# Sequence edits in a minibinder against a nuclear transport factor 2 family protein

The target is a nuclear transport factor 2 family protein from Burkholderiaceae.

Target sequence: MQTNTTVVQTFYDSLATGDLAKALSCLDENIEWITMWDYRANGRGPDAVAEGVLKPFVTDWKQAALVPDRFVAQDDSVISLGRFDLVHAVTGKRAVGRYAHAWTVKGGRIVRFEQFIDTLAVKNASH

Starting minibinder: MKTEEEMKEIAEEADELAEEMGLDVSLFIFWSPEKGFKLNINFSKNSKDEEKKAELKSLVAELLN

All structures and binding outcomes here are computed predictions, not experimental measurements.

## Variant 1: S32N

S32N, in the binder's first strand, leaves predicted affinity essentially unchanged. Ser32 hydrogen-bonds to target Asp13, and Asn32 does the same. Either small polar side chain can donate to a carboxylate, which may explain the tie. The starting design remains the parent sequence.

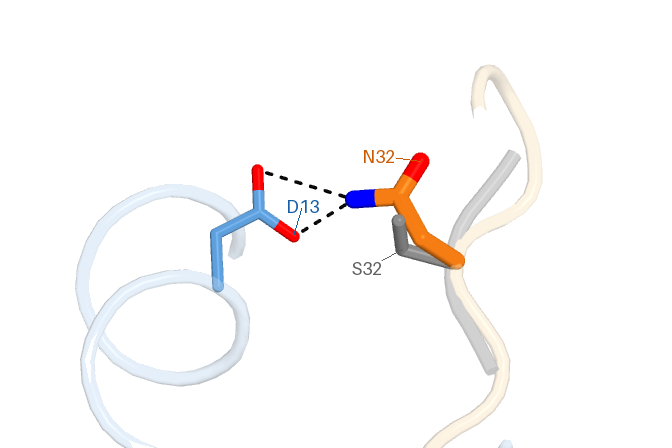
S32N beside target Asp13, with the old side chain in gray, the new one in orange and target residues in blue. Only one of the repeated predictions is pictured each time, with dashes for its possible hydrogen bonds; only those that persist from model to model count as bonds in the text.

## Variant 2: P33E

The loop edit P33E ranks level with the parent sequence. Pro33 only grazes target Gln9, and Glu33 finds no lasting partner, so the position appears peripheral to the interface. Proline is retained.

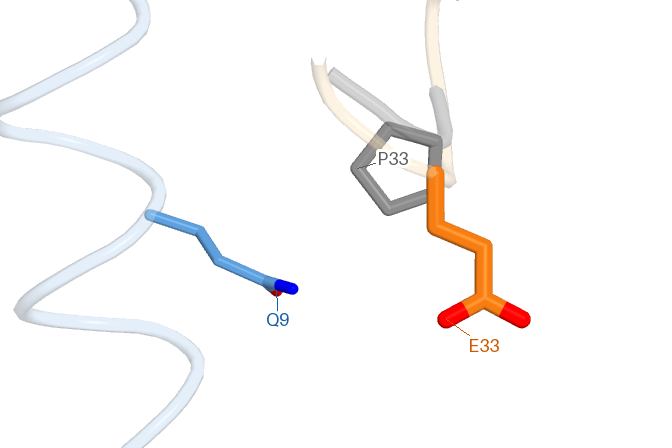
P33E with target Gln9.

## Variant 3: F30N

With F30N in the first strand, the predicted effect is neutral. Phe30 rests against target Leu15, Ala16 and Leu66, whereas the smaller, polar Asn30 keeps only Ala16. Nearby, binder Phe28 trades target Phe57 and Val58 for Ala16 and Leu66, which may partly compensate. Binder Leu27 gains contact with target Gln63, while binder Ser26 loses its hydrogen bond to the target's Val58 backbone. The edit is not kept.

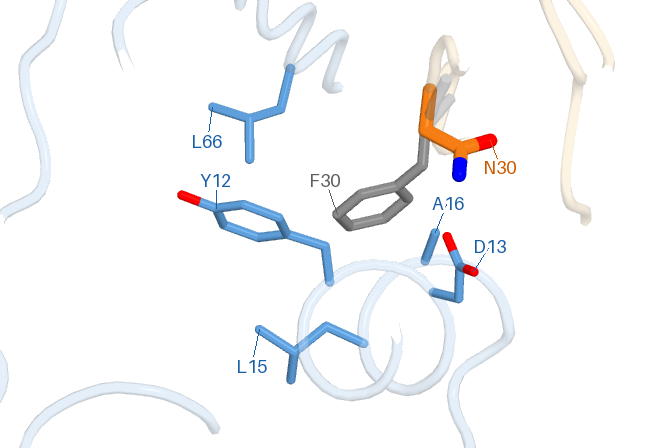
F30N with target Tyr12, Asp13, Leu15, Ala16 and Leu66.

## Variant 4: D15I and L27I

Together, D15I and L27I rank better than the parent sequence. In the binder's first helix, Ile15 replaces the Asp15 salt bridge to target Lys62 with nonpolar contact, presumably along the lysine's hydrocarbon stem. In the first strand, Ile27 preserves the backbone hydrogen bonds of Leu27 to target Lys62 and Ala64, and its β-branched side chain is generally well suited to strands. Binder Ala11 also comes against target Gln63. Neither edit is tested alone, and both enter the parent sequence.

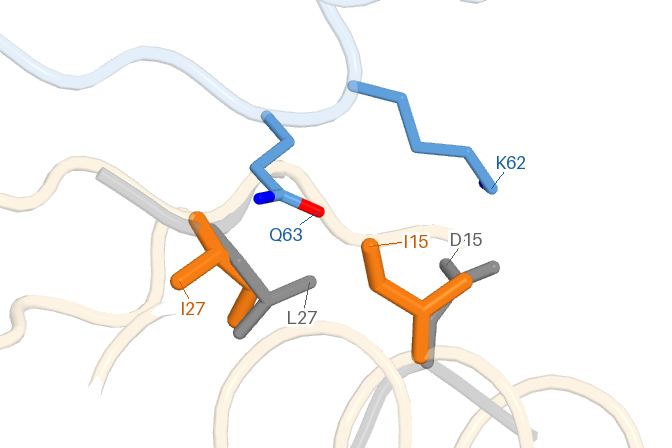
L27I and D15I with target Lys62 and Gln63.

## Variant 5: F28M

F28M, in the first strand, makes no appreciable difference to predicted binding. In this comparison Phe28 contacts target Ala64, while the flexible Met28 also reaches Phe57 and Val58, and binder Ser26 settles against Val58. The broader contact brings no advantage, so Phe28 stays.

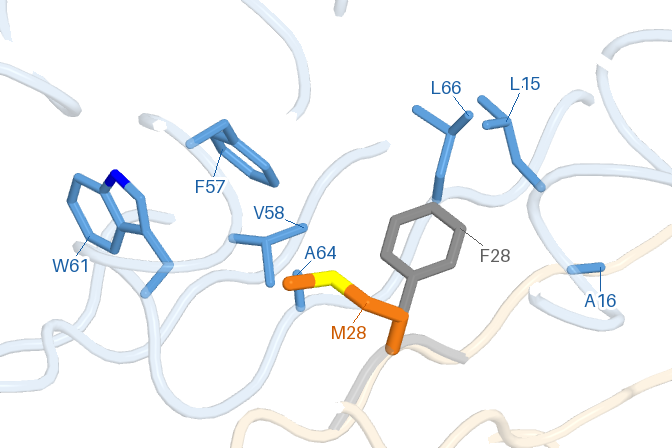
F28M with target Leu15, Ala16, Phe57, Val58, Trp61, Ala64 and Leu66.

## Variant 6: E19R and K38E

Predicted affinity decreases sharply with E19R and K38E, and the variant has no reliable bound arrangement. In the parent sequence, Glu19 of the first helix lies just within reach of target Lys62, and Lys38 of the second strand brushes target Ala16. Such faint contacts do not explain the loss. Both edits reverse a charge, so repulsion, for example between Arg19 and Lys62, is a possibility. The pair is discarded.

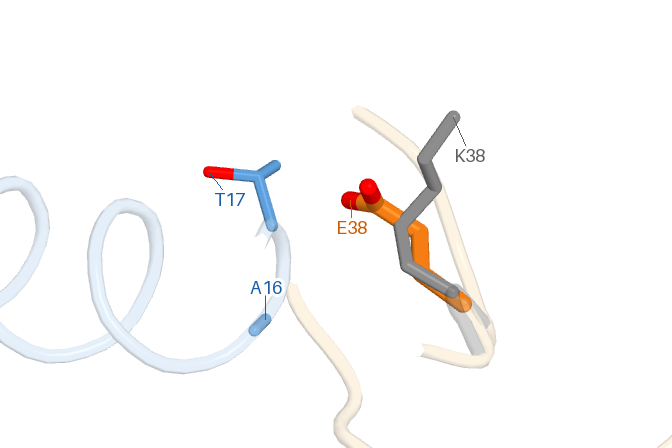
K38E, laid onto the parent sequence's pose, with target Ala16 and Thr17.

## Variant 7: A11L

The A11L variant, altered in the first helix, is predicted to bind far more weakly. Ala11 fits against target Gln63, but with Leu11 the binder cannot be placed with confidence. The likely reason is that this space accommodates a methyl group and not a bulky branched side chain. Alanine remains.

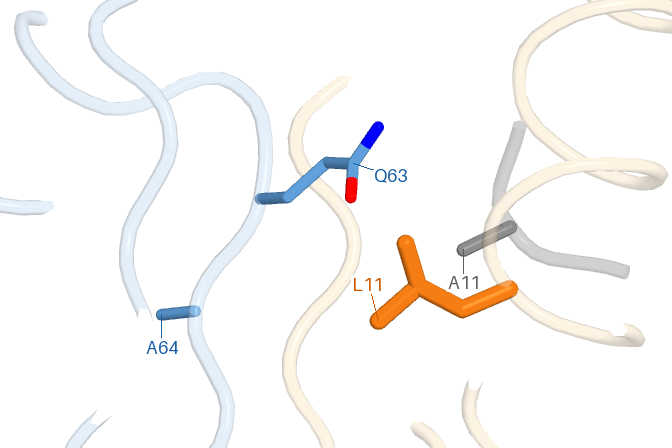
A11L with target Gln63 and Ala64.

## Variant 8: K8R, I29K, L39Q and N42S

The combination of K8R, I29K, L39Q and N42S ranks much lower and yields no dependable model of the complex. In the parent sequence, Lys8 of the first helix forms a salt bridge with target Asp85, close to the like charge of Arg94. Ile29 of the first strand pairs through its backbone with target Ala64 and Leu66 and covers Ala65. In the second strand, Leu39 skims target Ala16 and Asn42 meets Val58.

Making positions 29 and 39 polar could disturb the interface or the binder's own fold, but no single edit can be blamed. None is carried forward.

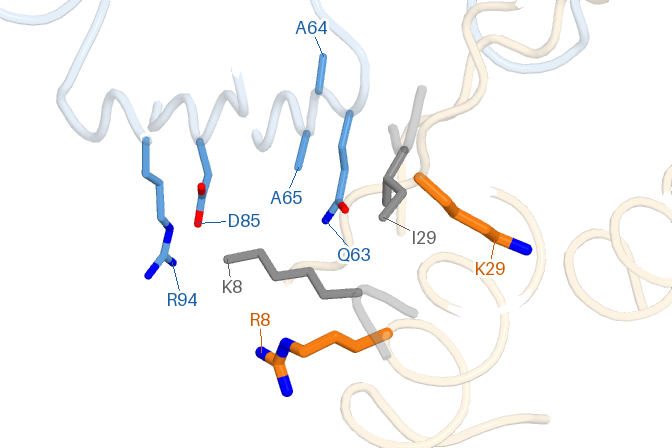
K8R and I29K, laid onto the parent sequence's pose, with target Gln63, Ala64, Ala65, Asp85 and Arg94.

## Variant 9: S26E and I29V

For S26E with I29V, both in the first strand, the predicted effect is strongly negative, and the binding mode becomes uncertain. Ser26 hydrogen-bonds to the backbone of target Val58 and lies against Lys62. Glutamate is longer and cannot ordinarily donate a hydrogen bond, while valine offers less surface than Ile29 for covering target Ala65. Either change could be responsible, and both are dropped.

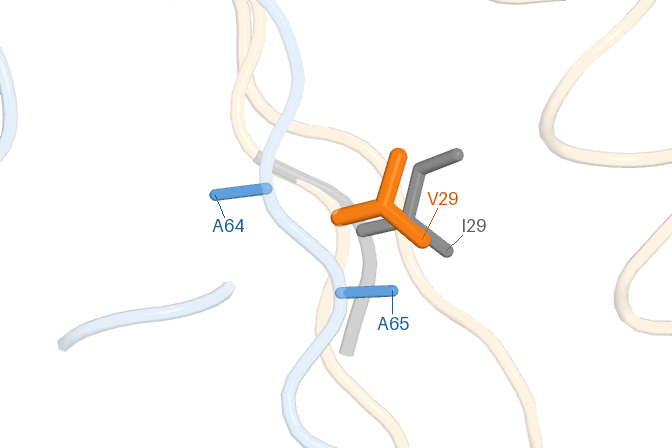
I29V with target Ala64 and Ala65.

## Variant 10: N42F

Predicted affinity increases with N42F in the second strand. Asn42 and Phe42 both contact target Val58, so the partner is the same but the chemistry differs. An aromatic ring probably shields this nonpolar side chain better than an amide does. Phe42 joins the parent sequence.

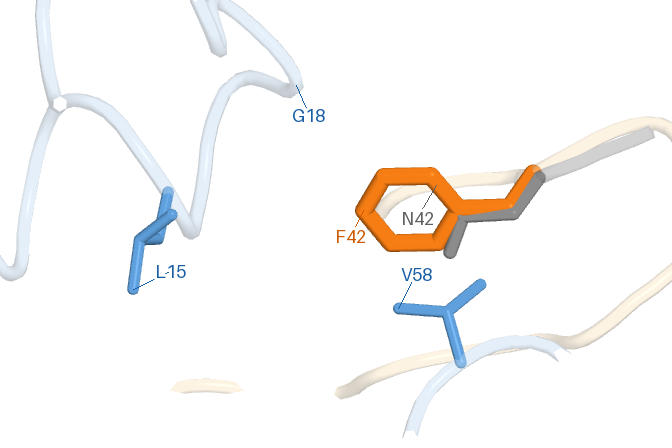
N42F with target Leu15, Gly18 and Val58.

## Variant 11: F28M

On the parent sequence containing Phe42, F28M ranks neither higher nor lower. Phe28 here contacts target Phe57, Val58 and Ala64. Met28 keeps these and adds Trp61, and binder Ser26 again leans on Val58. This hydrophobic patch seems to accept either side chain, and the edit is not adopted.

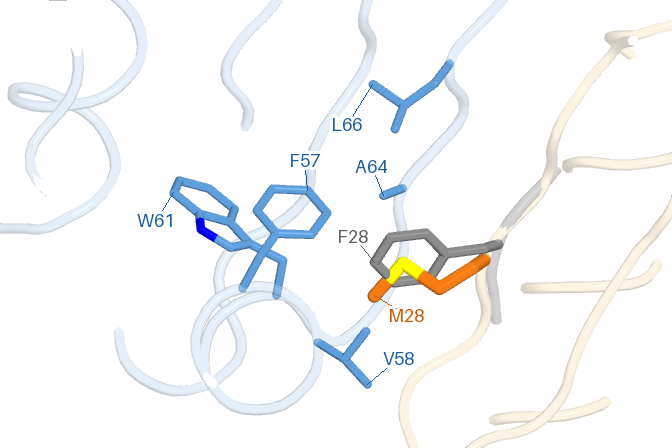
F28M with target Phe57, Val58, Trp61, Ala64 and Leu66.

## Variant 12: S32N

Applied to the same parent sequence, S32N has no clear predicted effect. Asparagine again takes over the serine's hydrogen bond to target Asp13. A new contact between binder Asn40 and target Thr17 does not shift the ranking, and the parent sequence stands.

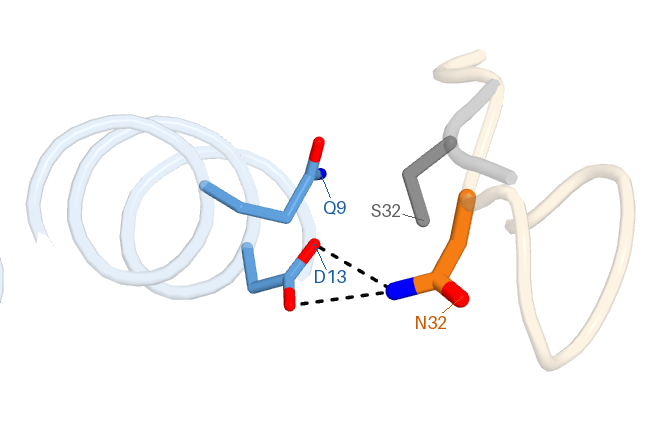
S32N with target Gln9 and Asp13.

## Variant 13: W31Y and S32N

The variant combining W31Y and S32N is predicted to bind more tightly. At the end of the first strand, Tyr31 keeps the backbone hydrogen bond of Trp31 to target Leu66 and the contact with Val67, but gives up Pro68. Asn32 maintains the bond to target Asp13, which now also forms a salt bridge with binder Lys35.

Because S32N alone is neutral on this parent sequence, the gain points to W31Y, by itself or in concert with Asn32. The smaller ring may let this end of the binder settle nearer Asp13. Both edits are kept.

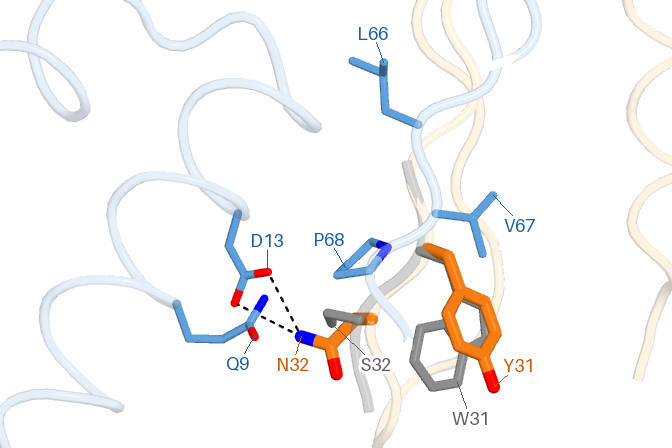
W31Y and S32N with target Gln9, Asp13, Leu66, Val67 and Pro68.

## Variant 14: S26V

S26V ranks far worse than the parent sequence, with no trustworthy placement on the target. Ser26 hydrogen-bonds to the backbone of target Val58 and Trp61 and sits against Lys62. Valine lacks the hydroxyl and adds branching. Together with the loss in the variant containing S26E, this suggests a tight site suited to a small hydrogen-bond donor. Serine is retained.

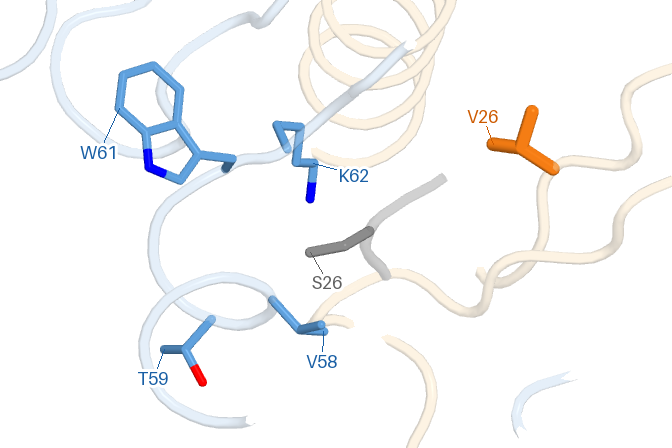
S26V, laid onto the parent sequence's pose, with target Val58, Thr59, Trp61 and Lys62.

## Variant 15: F28M, F30I, K38Q and S44L

F28M, F30I, K38Q and S44L together have a positive predicted effect. Where Phe28 engages target Phe57, Val58, Trp61 and Ala64, Met28 makes only light contact with Leu15, Phe57 and Ala64. Ile30 keeps the contacts of Phe30 with target Ala16 and Leu66 and exchanges Leu15 for Tyr12. Gln38 stays on target Ala16 and, unlike Lys38, hydrogen-bonds to Asp13 instead of touching Thr17. In the loop after the second strand, Ser44 has no stable partner, whereas Leu44 covers target Val58 and Thr59.

Binder Ser26 gains contact with target Val58. Binder Ile15 loses target Gln63, and binder Asp24 and Val25 lose a salt bridge and a backbone hydrogen bond, respectively, to target Lys62. The added nonpolar coverage and the bond to Asp13 may outweigh these losses, although individual contributions are unresolved. All four edits pass into the parent sequence.

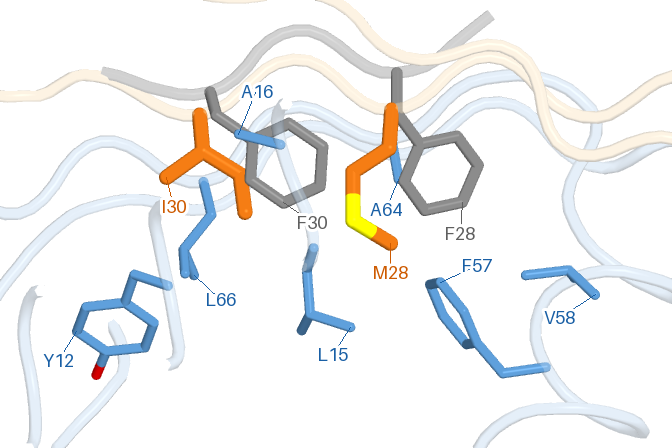
F30I and F28M with target Tyr12, Leu15, Ala16, Phe57, Val58, Ala64 and Leu66.

## Variant 16: E4L

With E4L in the first helix, predicted affinity stays about the same. Glu4 forms a salt bridge with target Arg83 but lies near the like-charged Asp85. Leu4 gives up both interactions and rests on target Val67, while binder Met28 firms up against target Leu15. The gains and losses appear to cancel, and Glu4 is kept.

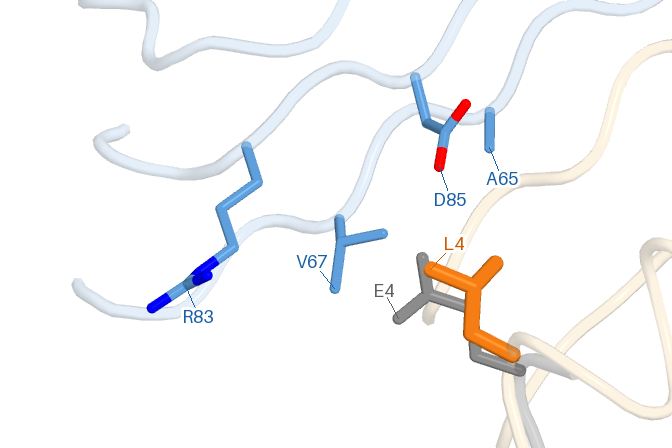
E4L with target Ala65, Val67, Arg83 and Asp85.

## Final design and target preferences

The best design overall is variant 15, which carries D15I, L27I, F28M, F30I, W31Y, S32N, K38Q, N42F and S44L. It ranks far higher than the starting design, and its interface is predicted with confidence.

Final sequence: MKTEEEMKEIAEEAIELAEEMGLDVSIMIIYNPEKGFQLNIFFLKNSKDEEKKAELKSLVAELLN

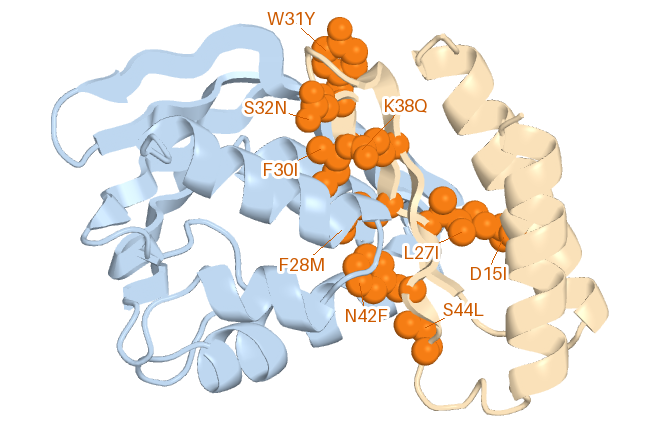
The final complex, with the target in pale blue, the binder in pale orange and the side chains that differ from the start as orange spheres.

The predictions favor a binder strand whose positions 27, 29 and 31 pair through the backbone with target Lys62, Ala64 and Leu66. Around it, they favor hydrophobic side chains: binder Phe42 and Leu44 over target Val58, Ile15 along Lys62, Ile29 on Ala65, Tyr31 on Val67, and Ile30 against Tyr12, Ala16 and Leu66. Of these, only Phe42 shows its benefit as a single edit. Position 28 accepts phenylalanine or methionine, and position 30 tolerates even asparagine.

Polar partners suit the target's acidic residues. Binder Asn32, Lys35 and Gln38 gather around target Asp13, and binder Lys8 pairs with Asp85. The salt bridge from binder Glu4 to target Arg83 appears replaceable by nonpolar contact.

The predictions most clearly favor keeping binder Ala11 small against target Gln63 and preserving the small hydroxyl side chain of Ser26 beside the target's Val58–Lys62 segment. They argue against leucine at position 11 and valine at position 26. Reversing the charges at positions 19 and 38, or replacing Ile29, is also disfavored, though that evidence comes only from combined edits.